Fitting an antibody to an acidic loop and its neighbouring helices

An acidic protein surface is awkward to bind: its carboxylates are well hydrated, and covering them costs energy unless new polar partners replace the water. This site on a heavy-metal-associated domain-containing protein from Aeromonadales mixes such groups with exposed loop backbone and small nonpolar patches.

The target sequence: MKVRCDISGLDCPHCAAKLEGLLQKEFAGANLNFAMGSLVLDVNGDGDEEEIVAAAQKIADGFEDGISIELRD

The starting antibody Fv: VH: QVQLVQSGAEVKKPGASVKVSCKASGYSFTVYFIHWVRQAPGQGLEWMGRILVIVGIAKYAPRLQDRVTMTRDTSTSTVYMELSSLRSEDTAVYYCARFSLNPKFKEVVWGQGTTVTVSS VL: DVVMTQSPLSLPVTLGQPASISCKSSQSLVSSERDTYLNWFQQRPGQSPRRLIYKMSNRDSGVPDRFSGSGSGTDFTLKISRVEAEDVGVYYCMQSLQTPHTFGQGTRLEIK

The predicted pose of the binder on its target:
Amino acid sequence: MKVRCDISGLDCPHCAAKLEGLLQKEFAGANLNFAMGSLVLDVNGDGDEEEIVAAAQKIADGFEDGISIELRD
Amino acid sequence: QVQLVQSGAEVKKPGASVKVSCKASGYSFTVYFIHWVRQAPGQGLEWMGRILVIVGIAKYAPRLQDRVTMTRDTSTSTVYMELSSLRSEDTAVYYCARFSLNPKFKEVVWGQGTTVTVSS
Amino acid sequence: DVVMTQSPLSLPVTLGQPASISCKSSQSLVSSERDTYLNWFQQRPGQSPRRLIYKMSNRDSGVPDRFSGSGSGTDFTLKISRVEAEDVGVYYCMQSLQTPHTFGQGTRLEIK
């Protein structure tokens, strides 16, 4: 299942790459495009998109304050 | 190896509550669901609900929603299912099962089951 | 709630012969991304359930290739090409597209 998100609050491409790496440890696929402010999560699952976004937000909160992840569509 | 170990058998009176534990071990990922499924004697499987462990968000089967609570303790990798206002029809084997959100780890792992008997 | 209906409920089979179990859902199990969220579980006597098939046709790790799943959006089939003694047990289909997740009634497979 692919979950498509908007992501904001990252200061630089290096921070984005670090966060992408943390997300990839918990989700098999995470693609964070810093320039576009987009995040696509690839998950093994039956979960609702809202649950998946909440999990990603929890990981982002542990990395840096002020990051916001919102479901696209 | 991923393992789910459940708490031991319980005997309860009608109107009481039961709290069954499910401890996960042998796994480093924090994004997974724990599902609870029960099976009355000689009957089929009934899904009770699930909890997303990392955030503690749970969803319950509507017909149990007012009596079931699922919680977690992330420090011990343990999930709890509490069922209140027990009735004789709640007599069943209760299973926990783990579903990973990581497509690389599509394995579903089951606990050994916990027998709960509700009798007068 | 999505109702899952299995047939037959009891399936006596001779060793080495094929077996087929049907499952029907009250609504389509196809997601917007075109995955079909139909699962098959096996429960051997006295054991916890075990997933055999996920997303209609994918075998779980360690599941013998004599097990196969197929279907449409509402009609599904589990096939065992050659039944072995270890295949005795109850088989359940389950939909995982919507909460509450729901199981079929089960099909008891016995060697005759």

Numbering is sequential along each chain. Antibody residues are marked heavy or light, and all others belong to the target. Every structure and binding outcome here is a computed prediction, not a measurement. Each mutant is built on and compared with the baseline, the best design so far.

Would the heavy V55Q and P103Y mutant be preferred over the starting baseline? Prediction: No, the baseline binds far better. Heavy Val55 originally rests against target Ala54 and Lys58, and heavy Pro103 against Ala28, Val43 and Asn44. The mutant cannot be placed reliably, so contacts cannot explain the loss.

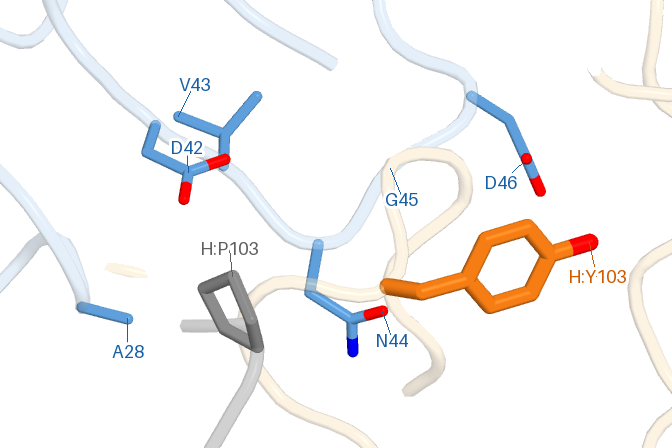
Heavy P103Y is laid onto the earlier design's pose near target Ala28, Val43 and Asn44, with the old side chain gray, the new one orange and target residues blue. These views use one predicted model apiece and draw its polar contacts as dashes; a bond that most other predictions lack is treated as absent in the text.

Is the heavy F99E and F105D mutant a stronger binder than the baseline? Prediction: Yes, stronger, and it becomes the baseline. Heavy Asp105 keeps the backbone hydrogen bond that phenylalanine makes to target Asn44. Heavy Glu99 replaces a residue with no stable contact and brings a like charge near Asp46. Neither contact explains the gain.

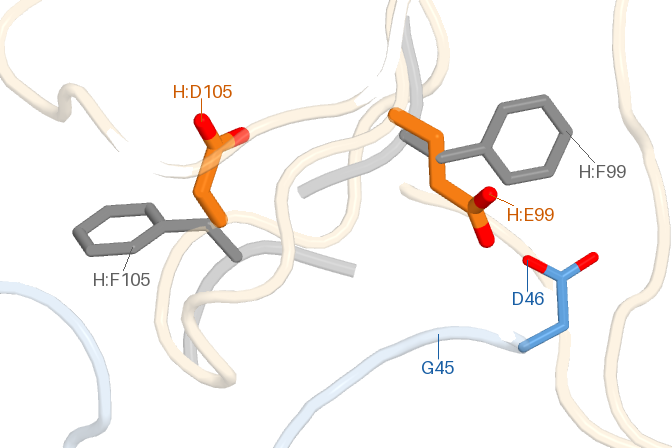
Heavy F99E and F105D are shown with target Gly45 and Asp46.

Does light E33V hurt binding? Prediction: Yes, it hurts. Light Glu33 touches target Met1 and hydrogen-bonds to the backbone of Lys2. Valine makes no lasting contact, probably because it is shorter and its side chain cannot hydrogen-bond.

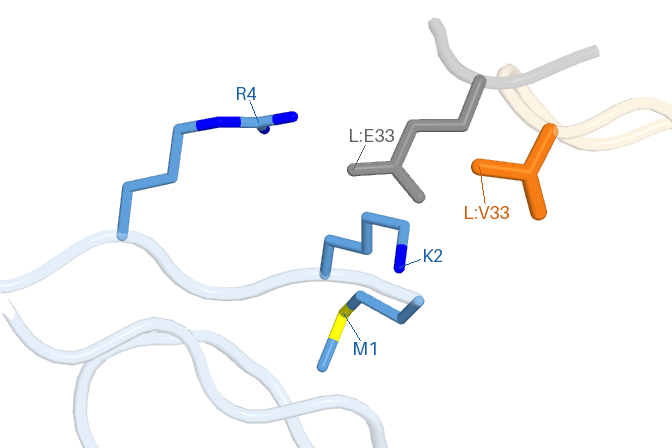
Light E33V is shown with target Met1, Lys2 and Arg4.

Do heavy R50F and I54L raise binding? Prediction: They don't; they lower it sharply. In CDR-H2, heavy Arg50 forms salt bridges with target Asp46 and Glu51, while heavy Ile54 lies against Ala55 and Lys58. No dependable pose emerges for the mutant. Losing a positive charge between acids is a plausible cause, though neither mutation is tested alone.

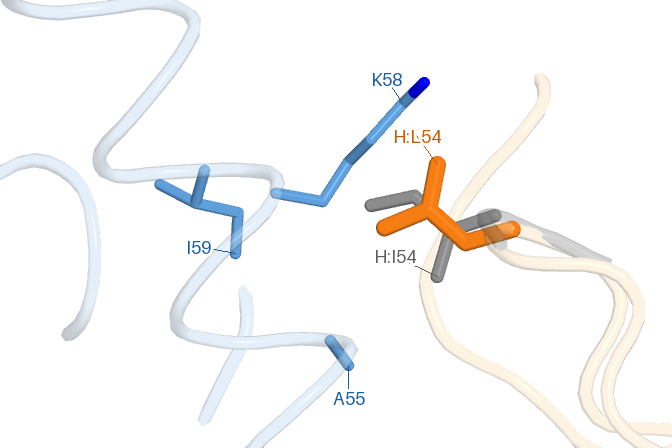
Heavy I54L is shown with target Ala55, Lys58 and Ile59.

Is heavy F33K with light K55T an improvement or a regression in binding? Prediction: A large regression. Heavy Phe33 covers target Gly47 and Glu51, and lysine trades that packing for a salt bridge to Asp46. Light position 55 has no stable target contact before or after. The new charge pair may be poor compensation for the ring, although the light mutation could act indirectly.

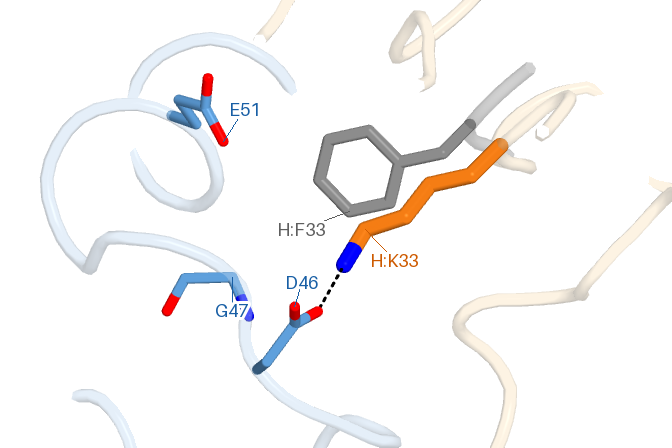
Heavy F33K is shown with target Asp46, Gly47 and Glu51.

Would the heavy P103I mutant be preferred over the baseline? Prediction: Yes, it binds better and is carried forward. In CDR-H3, isoleucine retains proline's contacts with target Ala28 and Val43 and adds Asp42, while heavy Lys106 gains a hydrogen bond to Asn44. A branched side chain on a less constrained backbone seems to fit this patch more fully.

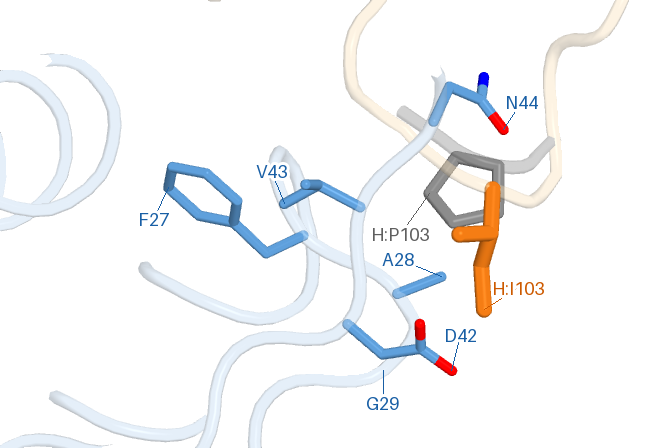
Heavy P103I is shown with target Ala28, Asp42 and Val43.

Is the heavy V55W mutant a stronger binder than the baseline? Prediction: No, weaker. Valine sits against Ala54 and Lys58 on the target helix. Tryptophan keeps Ala54 but exchanges Lys58 for Glu50 and Glu51, where its bulky ring may shield carboxylates from water.

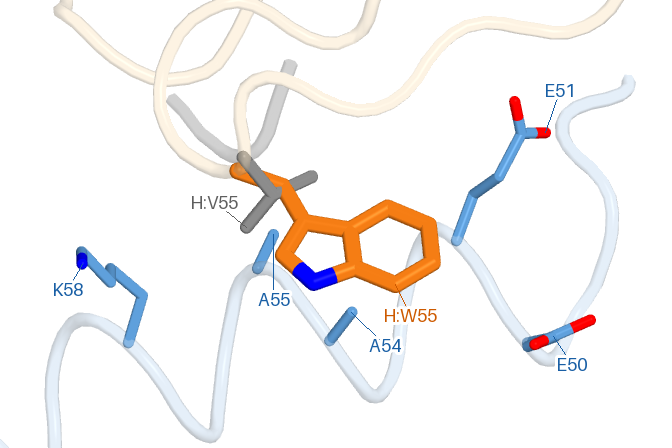
Heavy V55W is shown with target Glu50, Glu51, Ala54 and Lys58.

Do heavy I57M and N102S hurt binding? Prediction: No, binding is essentially unchanged, and the baseline stays. Methionine settles against target Glu51, which heavy Ile57 only grazes. Serine gives up heavy Asn102's packing against Glu26 and its hydrogen bonds to Asn44 and the Lys25 backbone. The effects may cancel, or both may be small.

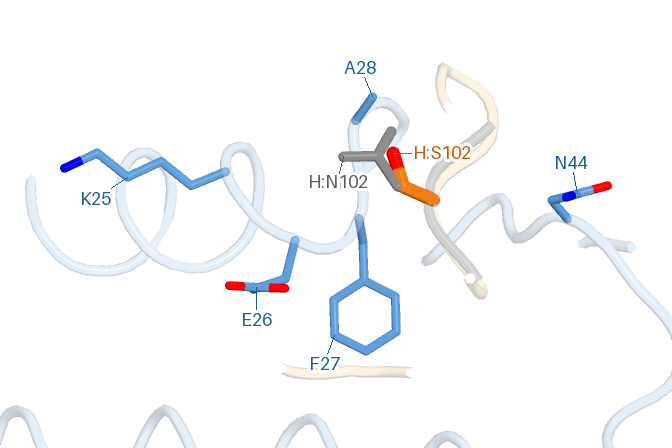
Heavy N102S is shown with target Lys25, Glu26 and Asn44.

Do heavy I54E and D105Y raise binding? Prediction: They don't; they lower it greatly. Heavy Ile54 contacts target Ala55, Lys58 and Ile59, whereas glutamate engages only Lys58, despite adding a salt bridge there. Heavy Tyr105 preserves the backbone bond to Asn44, but heavy Lys106 loses its own bond to that residue. Lost nonpolar packing may matter, though either mutation could be responsible.

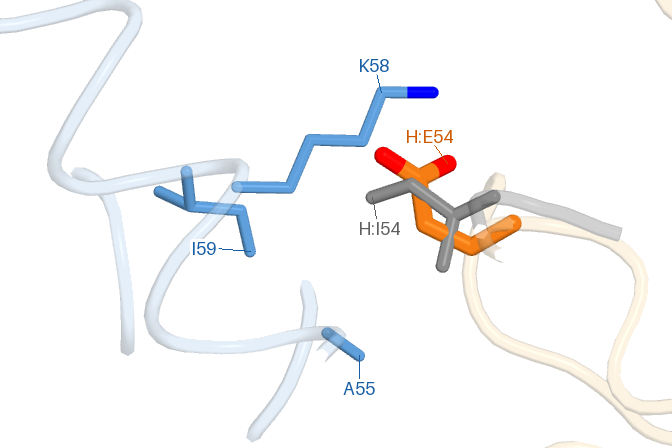
Heavy I54E is shown with target Ala55, Lys58 and Ile59.

In terms of binding, is heavy N102G an improvement or a regression? Prediction: A regression. Glycine loses asparagine's hydrogen bonds to target Lys25 and Asn44 and only skims the surface. Heavy Leu101 gains contacts, but heavy Ser100 lets go of Asn44, and heavy Ile103 of Asp42 and Val43. Since the serine-containing mutant holds level, the cost may come from flexible glycine rearranging the loop.

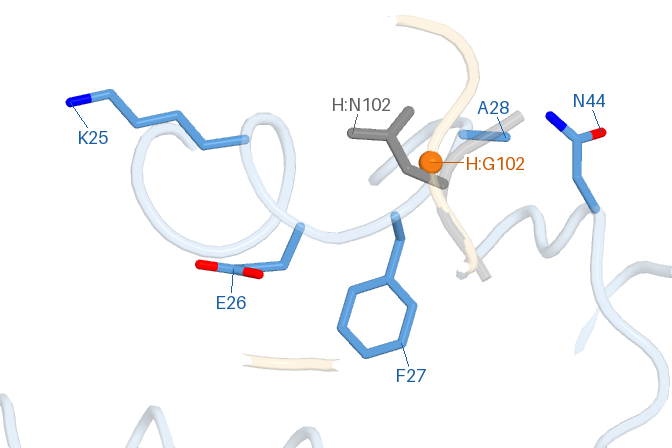
Heavy N102G is shown with target Lys25, Glu26 and Asn44.

Would the heavy F33Y and E99F mutant be preferred over the baseline? Prediction: Yes, it binds better and becomes the baseline. Heavy Tyr33 keeps the ring against target Gly47 and adds hydrogen bonds to Glu51 and the Asp48 backbone. Heavy position 99 makes only glancing contact either way, but restoring phenylalanine removes a negative charge near an acidic loop. Both mutations may contribute.

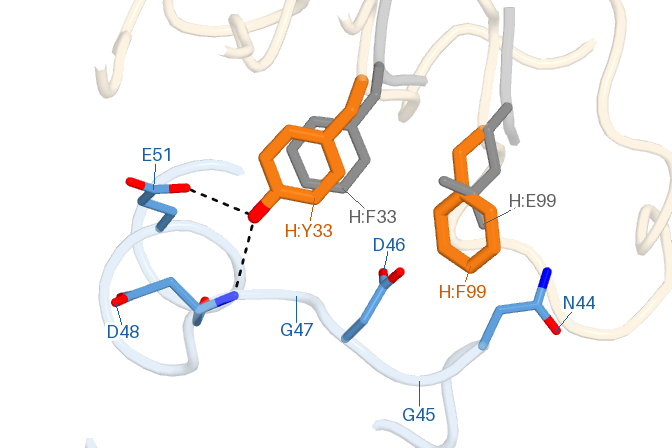
Heavy F33Y and E99F are shown with target Asp46, Gly47, Asp48 and Glu51.

Is the heavy L101Y and N102L mutant a stronger binder than the baseline? Prediction: No, far weaker. Heavy Leu101 nestles against target Val43 and Ile52. Tyrosine lies on Asn44 and Gly45 instead, while heavy Leu102 takes over the nonpolar patch, abandoning asparagine's contacts with Glu26. The loop appears to shift, and heavy Val31, Arg50 and Ser100 lose hydrogen bonds.

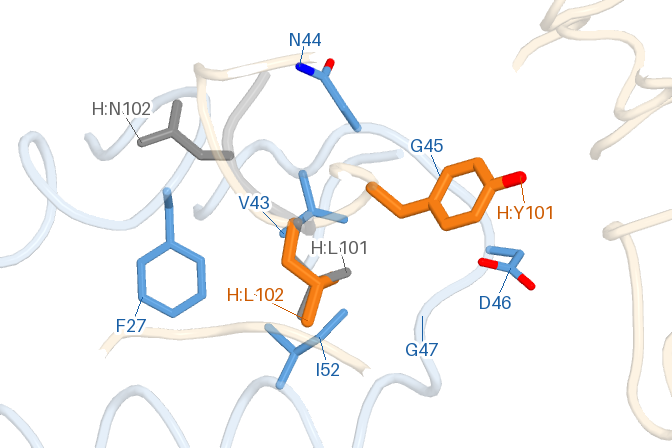
Heavy L101Y and N102L are shown with target Val43, Asn44, Gly45 and Ile52.

Do heavy N102H and light Y37F hurt binding? Prediction: Yes, they hurt. Histidine touches target Glu26 and Ala28 but lacks asparagine's hydrogen bonds to Glu26 and Asn44. Light Phe37 keeps tyrosine's contact with Asp46 but loses Gly45. Poorer polar pairing is a possible cause, with each mutation's share unresolved.

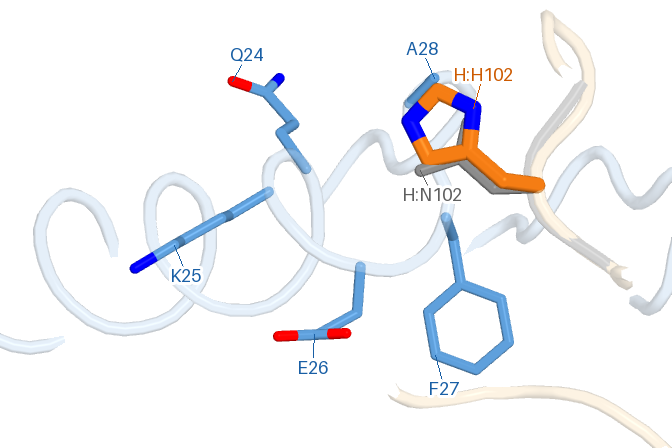
Heavy N102H is shown with target Glu26, Phe27 and Ala28.

Do heavy F99Y and K106T raise binding? Prediction: They don't; binding is flat, and the baseline stays. Heavy Phe99 just brushes target Asp46, and tyrosine finds no stable partner. Threonine loses heavy Lys106's hydrogen bond to Asn44, which suggests that this bond is dispensable.

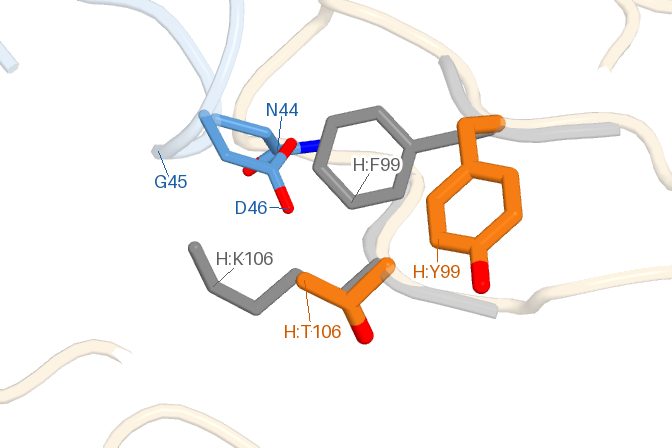
Heavy F99Y and K106T are shown with target Asn44, Gly45 and Asp46.

Is heavy I103P an improvement or a regression in binding? Prediction: A regression. Isoleucine spans target Ala28, Gly29, Asp42 and Val43, while proline reaches only Asp42 and Val43. This agrees with the earlier, opposite swap and again suggests that broader packing helps here.

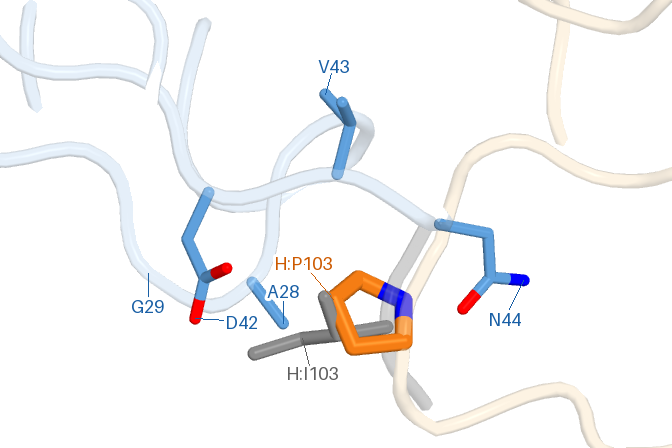
Heavy I103P is shown with target Ala28, Gly29, Asp42 and Val43.

Would the heavy N102Y and K106Q mutant be preferred over the baseline? Prediction: No, the baseline binds better. Both positions still hydrogen-bond to target Asn44. Heavy Tyr102 spreads over Glu26, Phe27 and Ala28 but loses asparagine's bond to the Glu26 backbone. Extra packing may not repay that loss, though glutamine could also contribute.

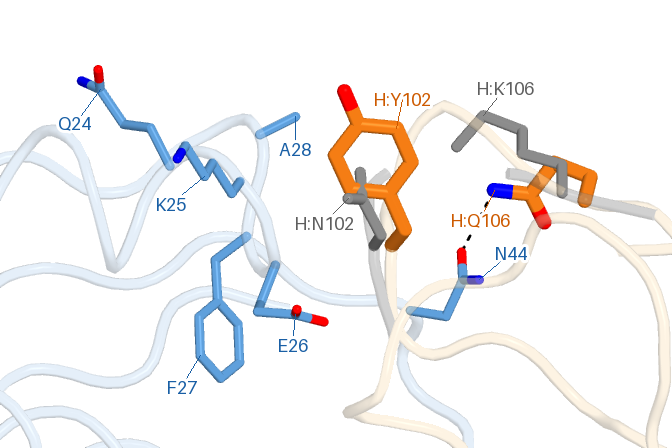
Heavy N102Y and K106Q are shown with target Glu26, Phe27, Ala28 and Asn44.

The best design overall carries heavy F33Y, P103I and F105D, with heavy Phe99 restored. Its interface is modelled with confidence, and it is predicted to bind far better than the start.

Its sequence: VH: QVQLVQSGAEVKKPGASVKVSCKASGYSFTVYYIHWVRQAPGQGLEWMGRILVIVGIAKYAPRLQDRVTMTRDTSTSTVYMELSSLRSEDTAVYYCARFSLNIKDKEVVWGQGTTVTVSS VL: DVVMTQSPLSLPVTLGQPASISCKSSQSLVSSERDTYLNWFQQRPGQSPRRLIYKMSNRDSGVPDRFSGSGSGTDFTLKISRVEAEDVGVYYCMQSLQTPHTFGQGTRLEIK

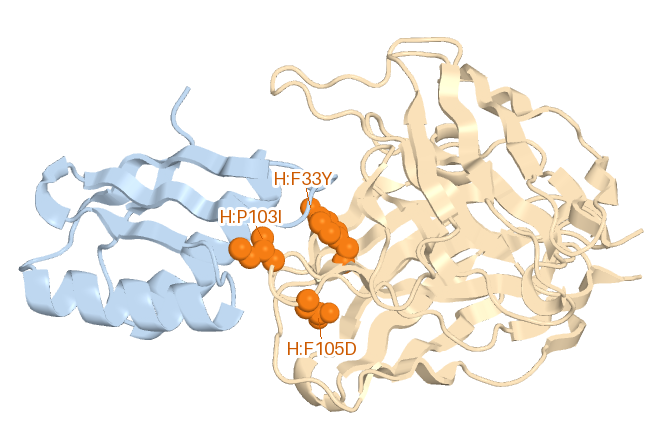
The whole final complex shows the target in pale blue and the binder in pale orange, with heavy F33Y, P103I and F105D as orange spheres.

For this target, the predictions favor polar partners for the acids, flanked by moderately sized nonpolar side chains. Around target Asp46, Asp48 and Glu51, that means positive charge at heavy Arg50 and Lys59 and a hydrogen-bonding ring at heavy Tyr33. Aliphatic heavy Ile54 and Val55 cover the helix, heavy Leu101 meets Val43 and Ile52, and heavy Ile103 reaches from Ala28 to Val43. Among these, single mutations support only heavy Val55 and Ile103.

The favored design also holds target Glu26 through heavy Thr30 and Val31, and Asn44 through the CDR-H3 backbone. It keeps a small polar residue at heavy position 102, aspartate at heavy 105 and glutamate at light 33, although that glutamate ends up near the like-charged target Glu49. The predictions argue against tryptophan at heavy 55, glycine at heavy 102, proline at heavy 103 and valine at light 33. Less certainly, since the evidence comes from paired mutations, they discourage bulky replacements at heavy 101 and 102, removing heavy Arg50, and trading established packing for a salt bridge.